Q: The target is a barstar family protein from Halomonas: MTSHSSSQALARFLADPAHGGVYRLTASRAEGFIEADGLDWHCLSVPHRWTRETLLDALAVSLAFPDYFGRNWDAAWDCLTELGWEAGRAQVILLPAAPADDTAMAIFLDLMREACDHWAVRGKTLAVLLVEEGSDARAEAEHISADSEVPAWLTALPHLPEVGLGEGD

The starting binder is a nanobody: QVQLVESGGGLVQPGGSLRLSCAASGFDLRYNMMTWVRQAPGKGPEWIAVIILPGIIYRTDSTKGRFTISRDNAKNTLYLQMTSLKPEDTALYYCAKIVSNKFPFEYRGPGTQVTVSS

The predicted pose of the binder on its target:
């Protein structure tokens, strides 16, 4: 029974290097991603909030940057453009929509867009998915006040397109 | 410092129930991809369930309907509610913070033993 056809549709979408990029999506759309063929996924971990330091550390840990990584944006660029890559496998970076230093996040997202473009012209897909809470009021009440202002960097991100064939719930 | 400490294991009869806890420190559990994993004697690790934000994004078929992953963000604690336990559920159960599908169990706790036996 092909009850997870939407997760395979996402993997097929990301198999096209032209679809690399930085997107937003809700957690419910990530269901089944764990078992999707043809992609490697990495989830960036945050202690409490996104800052320059926690973004750089999360990249280094999740993508196994070398020990000599200098923990600055230029060093991160070098590592992102030198990733080891299995042929035919898209690379997907997932990060939660946690509270963030807006300046650091904007710089990070610009860097990631450039990295996605770098790999796309080389025929390889890099995608960065910012995972946000859906309409689950319970999760929202625990860490994000109802009055929190939505940052410009989040609203500027395109949603991951709905490209499934024969989608299940 | 990232730390995960599991508790709540023990000896239980078939058909019984247990709730495992995983206390997290050094990071905010809410904003990290978390999993429960079990390792039975002589077998490789098995993902039981994976959670990110409010969504459960994986459940293994063998425990679906019997085991429920959840969390309490205020206590920074992950839970595994286990019911209708069977002898084949005997294993070391541990929680992990997942950072990739290539090294999924690098950030794990020491685990808690669950033994299902008469």
């Amino acid at each position: 029974m092909t009850s997870h056809s939407s997760s395979q549709a996402l993997a097929r979408f990301l198999a096209d290097p032209a679809h690399g990029g930085v997107y937003r999506l809700t957690a419910s759309r990530a269901e089944g991603f764990i078992e999707a063929d043809g992609l490697d996924w990495h989830c960036l971990s945050v202690p409490h909030r996104w800052t320059r330091e926690t973004l750089l550390d999360a990249l280094a840990v999740s993508l196994a940057f070398p020990d000599y990584f200098g923990r600055n944006w230029d060093a991160a660029w070098d590592c992102l453009t030198e990733l080891g890559w299995e042929a035919g496998r898209a690379q997907v970076i997932l990060l939660p929509a946690a509270p963030a230093d807006d300046t650091a996040m904007a710089i990070f997202l610009d860097l990631m867009r450039e990295a996605c473009d770098h790999w796309a012209v080389r025929g390889k897909t890099l995608a960065v998915l910012l995972v946000e809470e859906g309409s689950d009021a319970r999760a929202e009440a625990e860490h994000i006040s109802a009055d929190s202002e939505v940052p410009a960097w989040l609203t500027a991100l395109p949603h991951l397109p709905e490209v499934g064939l024969g989608e299940g719930d | 410092q990232v730390q995960l400490v599991e508790s709540g294991g023990g000896l239980v009869q078939p058909g019984g129930s247990l709730r495992l806890s995983c206390a997290a420190s050094g990071f905010d559990l809410r904003y990290n991809m978390m999993t429960w994993v079990r390792q039975a004697p002589g077998k490789g690790p098995e993902w039981i369930a994976v959670i990110i934000l409010p969504g459960i994004i994986y459940r293994t078929d063998s425990t679906k309907g019997r085991f429920t992953i959840s969390r309490d963000n205020a206590k920074n604690t992950l839970y595994l509610q286990m019911t209708s336990l069977k002898p084949e559920d005997t294993a070391l159960y541990y929680c992990a913070k997942i950072v990739s599908n290539k090294f999924p169990f690098e950030y794990r706790g020491p685990g808690t033993q669950v033994t299902v036996s008469s």

Numbering each chain sequentially, without an antibody scheme, how does the binder sit?

A: CDR3 pairs backbone to backbone with the target strand at W41 and C43. CDR1 follows the target loop from S45 to P47, while CDR2 reaches target I34 and V131 to E133. All structures and outcomes here are computed predictions, with nothing measured at the bench.

Q: What does the first step, G26M+I57Y, do?

A: G26 grazes target P47, while I57 rests against target A30, E31 and I34 and bonds to G32 through its backbone. The pair scores below the start and is dropped. Neither new residue holds a contact and the binder shifts, perhaps because tyrosine is too bulky there.

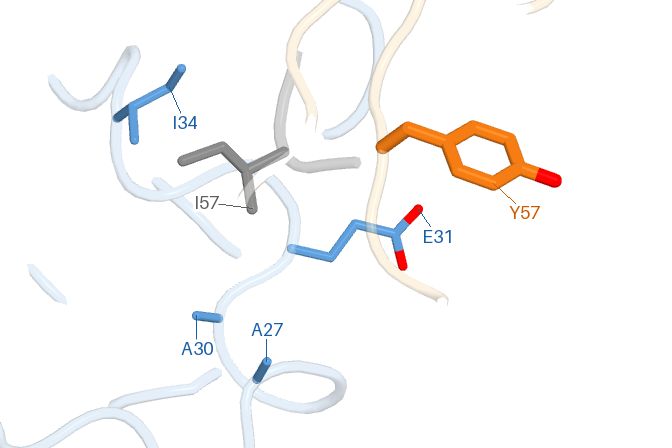
I57Y beside target A27, A30, E31 and I34, with the old side chain gray, the new one orange and target residues blue. Only one of the repeated predictions is pictured each time, with dashes for its possible hydrogen bonds; the discussion ignores those that don't recur across predictions.

Q: And M33F+V99L?

A: M33 touches target W41 and C43, and V99 pairs with the backbone of C43. The modelled interaction gets stronger, making this the running best. F33 lies against target C43 and L94 to P96, while L99 keeps the backbone bond and adds target V61. Both plausibly cover more nonpolar surface.

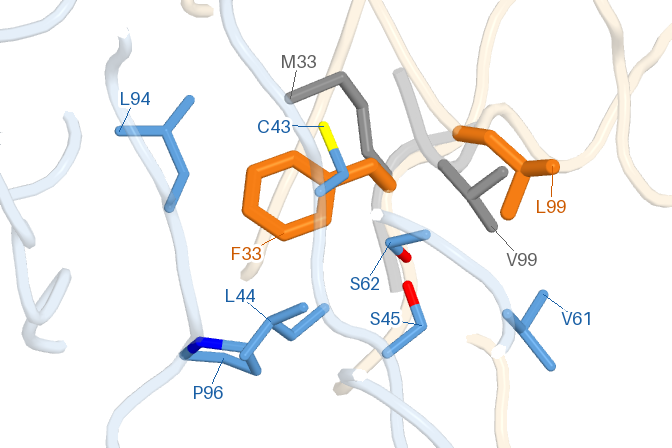
M33F+V99L with target C43, V61, L94 and P96.

Q: What about Y31K+P54R?

A: Y31 contacts target V46, H48, A98 and P99; P54 meets target E133 and A137. This variant is predicted to bind much more weakly. R54 forms a salt bridge with E133, but K31 has only a hydrogen bond to the H48 backbone. These polar links probably cannot replace the ring's broad contact, though either mutation could be responsible.

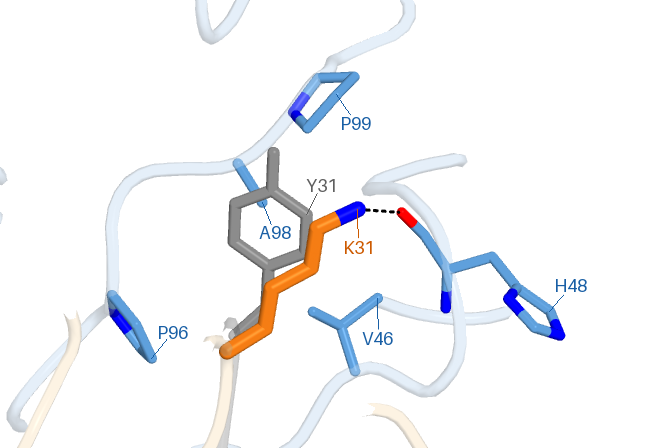
Y31K among target V46, H48, A98 and P99.

Q: How does Y58T+R59K fare?

A: Y58 leans on target I34 and E35, and R59 forms a salt bridge with target E31. The pair underperforms the running best in silico. Both replacements merely brush the target, apparently too short to keep those contacts.

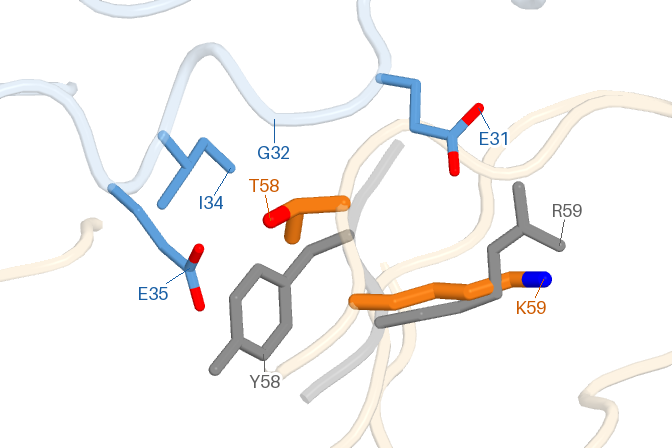
Y58T+R59K near target E31, I34 and E35.

Q: What if L99V restores the valine?

A: L99 bonds to the target's C43 backbone and touches V61. The reversion scores about the same, so leucine stays. V99 keeps the bond and meets target S62 instead. This suggests that M33F supplies most of the earlier gain.

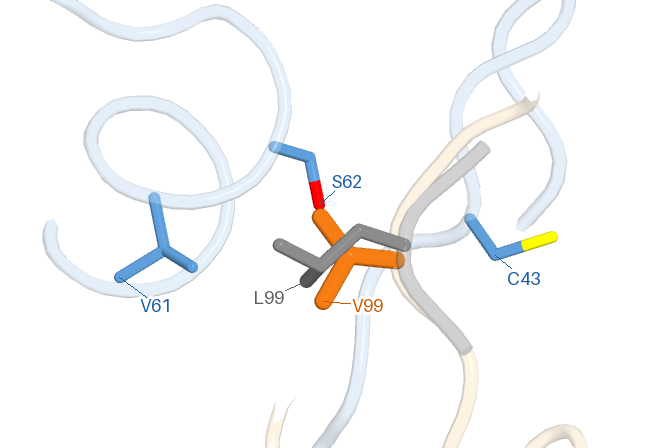
L99V with target C43, V61 and S62.

Q: And L99F+S100Y?

A: L99 has those same contacts, and S100 skims target W41 and H42. The result scores far below the running best. Both rings reach target V61, but the C43 backbone bond disappears, the binder moves, and its F33 leaves target L94 to P96. The added bulk may disrupt the strand pairing.

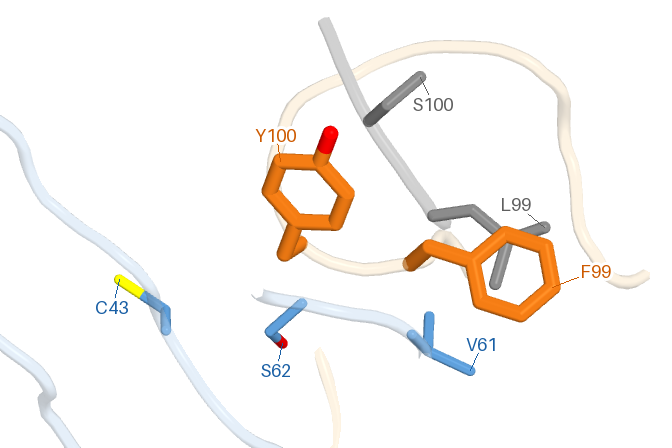
L99F+S100Y near target C43, V61 and S62, with the old binder laid onto the new pose.

Q: What comes of F27W+F33V?

A: F27 lightly touches target P47, while F33 covers target C43 and L94 to P96. The pair is predicted to diminish binding sharply. W27 finds no lasting partner and V33 retains only C43. The uncovered nonpolar patch is a likely cause, though the two mutations are not separated.

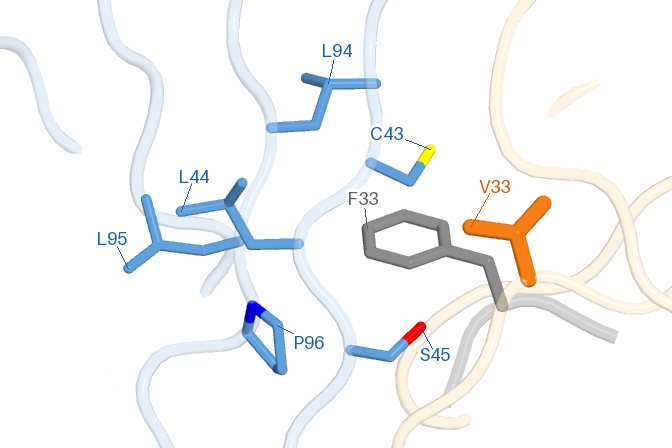
F33V facing target C43, L94, L95 and P96.

Q: What does N101L do alone?

A: N101 hydrogen-bonds to the backbones of target L39 and W41 and rests against W41. The modelled interaction gets much weaker. L101 touches target C43 instead, the binder is displaced, and its F33 loses target L94 to P96. Leucine's side chain cannot hydrogen-bond, so a polar anchor seems to be lost.

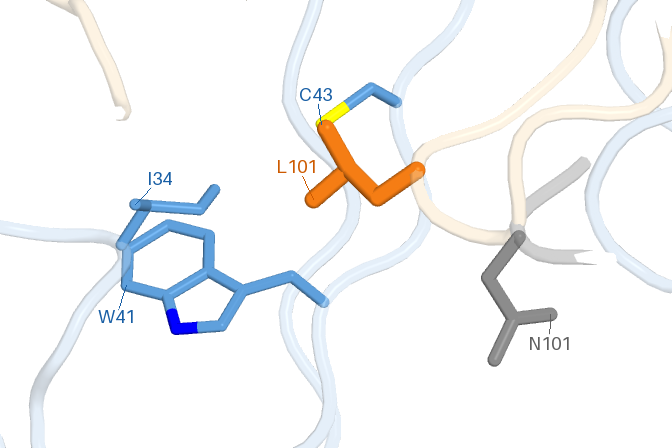
N101L with target I34, W41 and C43, the old binder overlaid on the new pose.

Q: How about D28T?

A: D28 makes a backbone hydrogen bond with target P47. The mutation is predicted to boost binding and joins the running best. T28 keeps that bond and adds one to target H48. Elsewhere, binder L99 gains target S62 and binder E106 bonds to target S45, although binder F33 loses target L95 and P96. A small hydroxyl side chain may suit this loop, but the H48 bond alone is no explanation, since D28 also makes it in several lower-scoring variants.

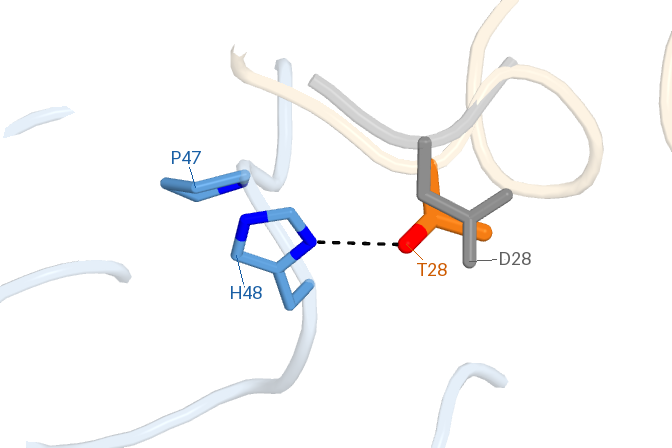
D28T beside target P47 and H48.

Q: What does L99V do in this background?

A: L99 now touches target V61 and S62 besides bonding to C43. This time valine scores below the running best. It keeps the C43 bond and makes a backbone bond to S62, but the side-chain contacts go, as does a bond from binder N101 to target W41. Leucine's reach appears to matter more here.

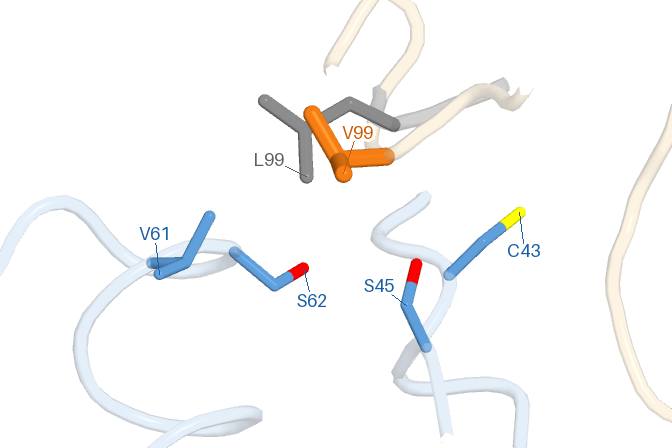
L99V among target C43, S45, V61 and S62.

Q: And N101K?

A: N101 now hydrogen-bonds to target D40 as well as L39 and W41. The lysine variant is predicted to bind more weakly. It keeps bonds to the L39 and W41 backbones but brings its positive charge near target R89, and binder K102 loses its salt bridge with target D40. Repulsion is a plausible cause.

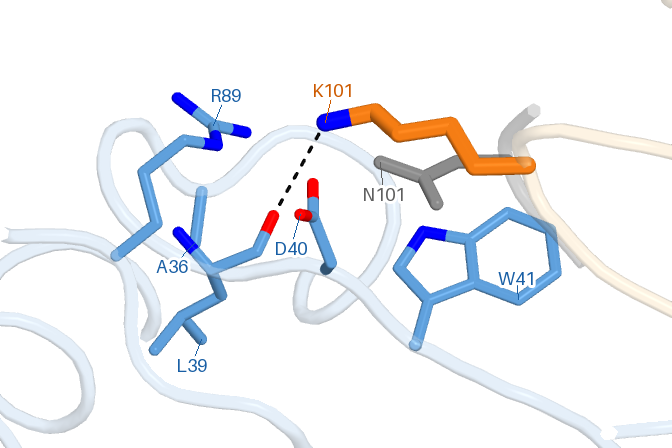
N101K with target L39, D40, W41 and R89.

Q: What happens with L53F+I98A?

A: L53 lies along target V131 to E133, and I98 sits against target W41. The pair heavily underperforms in silico. A98 holds no contact, the binder repositions, and F53 lands on target L94 to P96 and V131. Either mutation might drive that movement.

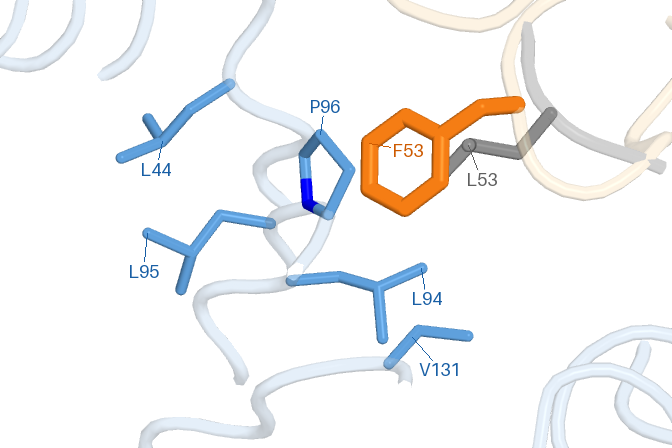
L53F near target L94, L95, P96 and V131, with the old binder superimposed on the new pose.

Q: And I98A by itself?

A: This removes the same side chain from target W41, and it too scores far below the running best. A98 only grazes target S45, the pose changes, and binder W47 loses target I34. I98A is thus enough for a large loss, probably because isoleucine against W41 holds the binder in register.

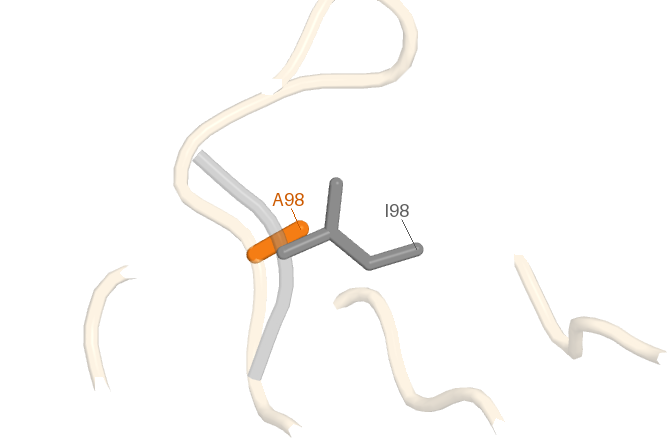
I98A with the old binder laid onto the new pose and no target residue close enough to draw.

Q: What about L53F+G55S?

A: L53 again lies along target V131 to E133, while G55 hardly reaches target A27. This design is predicted to bind more tightly and becomes the running best. F53 keeps leucine's contacts and adds target A97; S55 settles against A27 and hydrogen-bonds to the target's S28 backbone. Both seem to widen the interface, and neither can be credited alone.

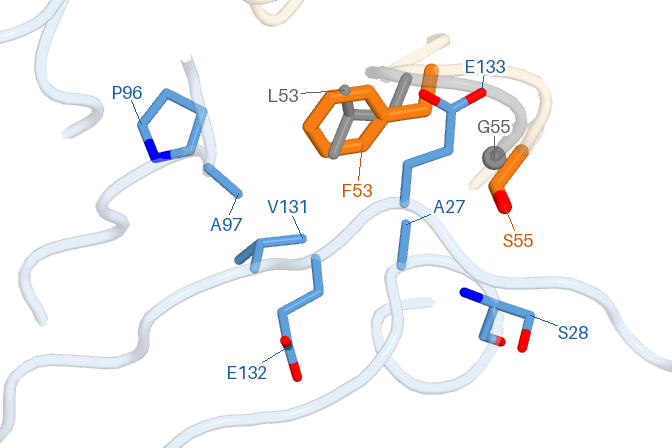
L53F+G55S with target A27, S28, A97 and V131 to E133.

Q: And F33G+F53M?

A: F33 contacts target C43, L94, P96 and V131, and F53 covers target A97 and V131 to E133. The modelled interaction gets far weaker. G33 has no stable contact, M53 moves onto C43, L94 and P96, and binder I57 loses its bond to target G32. Methionine apparently occupies the vacated patch without making up for the two rings.

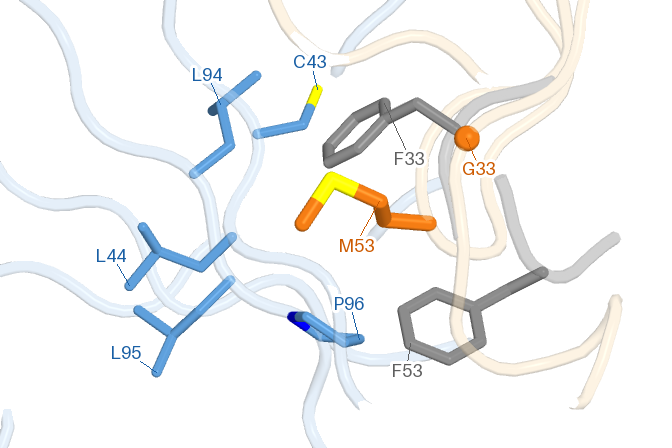
F33G+F53M near target C43, L94 and P96, with the old binder overlaid on the new pose.

Q: Which design is best overall?

A: The one carrying D28T+M33F+L53F+G55S+V99L, which scores far above the start and has a confidently predicted interface: QVQLVESGGGLVQPGGSLRLSCAASGFTLRYNFMTWVRQAPGKGPEWIAVIIFPSIIYRTDSTKGRFTISRDNAKNTLYLQMTSLKPEDTALYYCAKILSNKFPFEYRGPGTQVTVSS

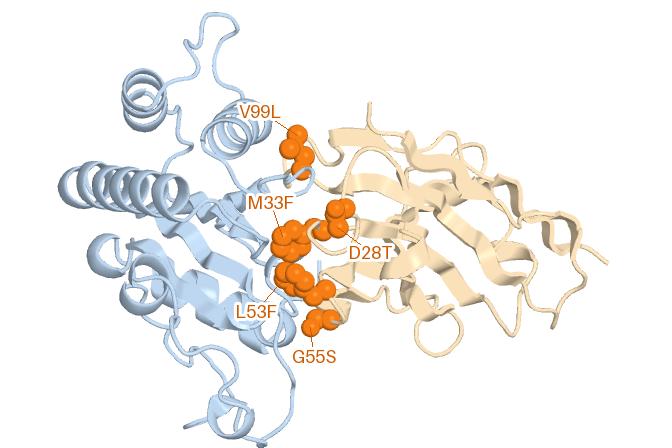
The whole final complex, with the target pale blue, the binder pale orange and side chains that differ from the start as orange spheres.

Q: So what does this target want from a binder?

A: The predictions favor a CDR3 held along the target strand: I98 against target W41, a neutral hydrogen-bonding N101 by target L39 to W41, and a medium-sized nonpolar L99 reaching target V61. They also favor an aromatic F33 on the nonpolar patch of target C43, L94 and P96, and a small polar T28 by target H48. F53 and S55 are favored as a pair, and paired mutations also support keeping binder Y31, I57 and Y58. The predictions argue against shrinking binder positions 33 or 98, putting rings at both 99 and 100, or placing leucine or a positive charge at 101.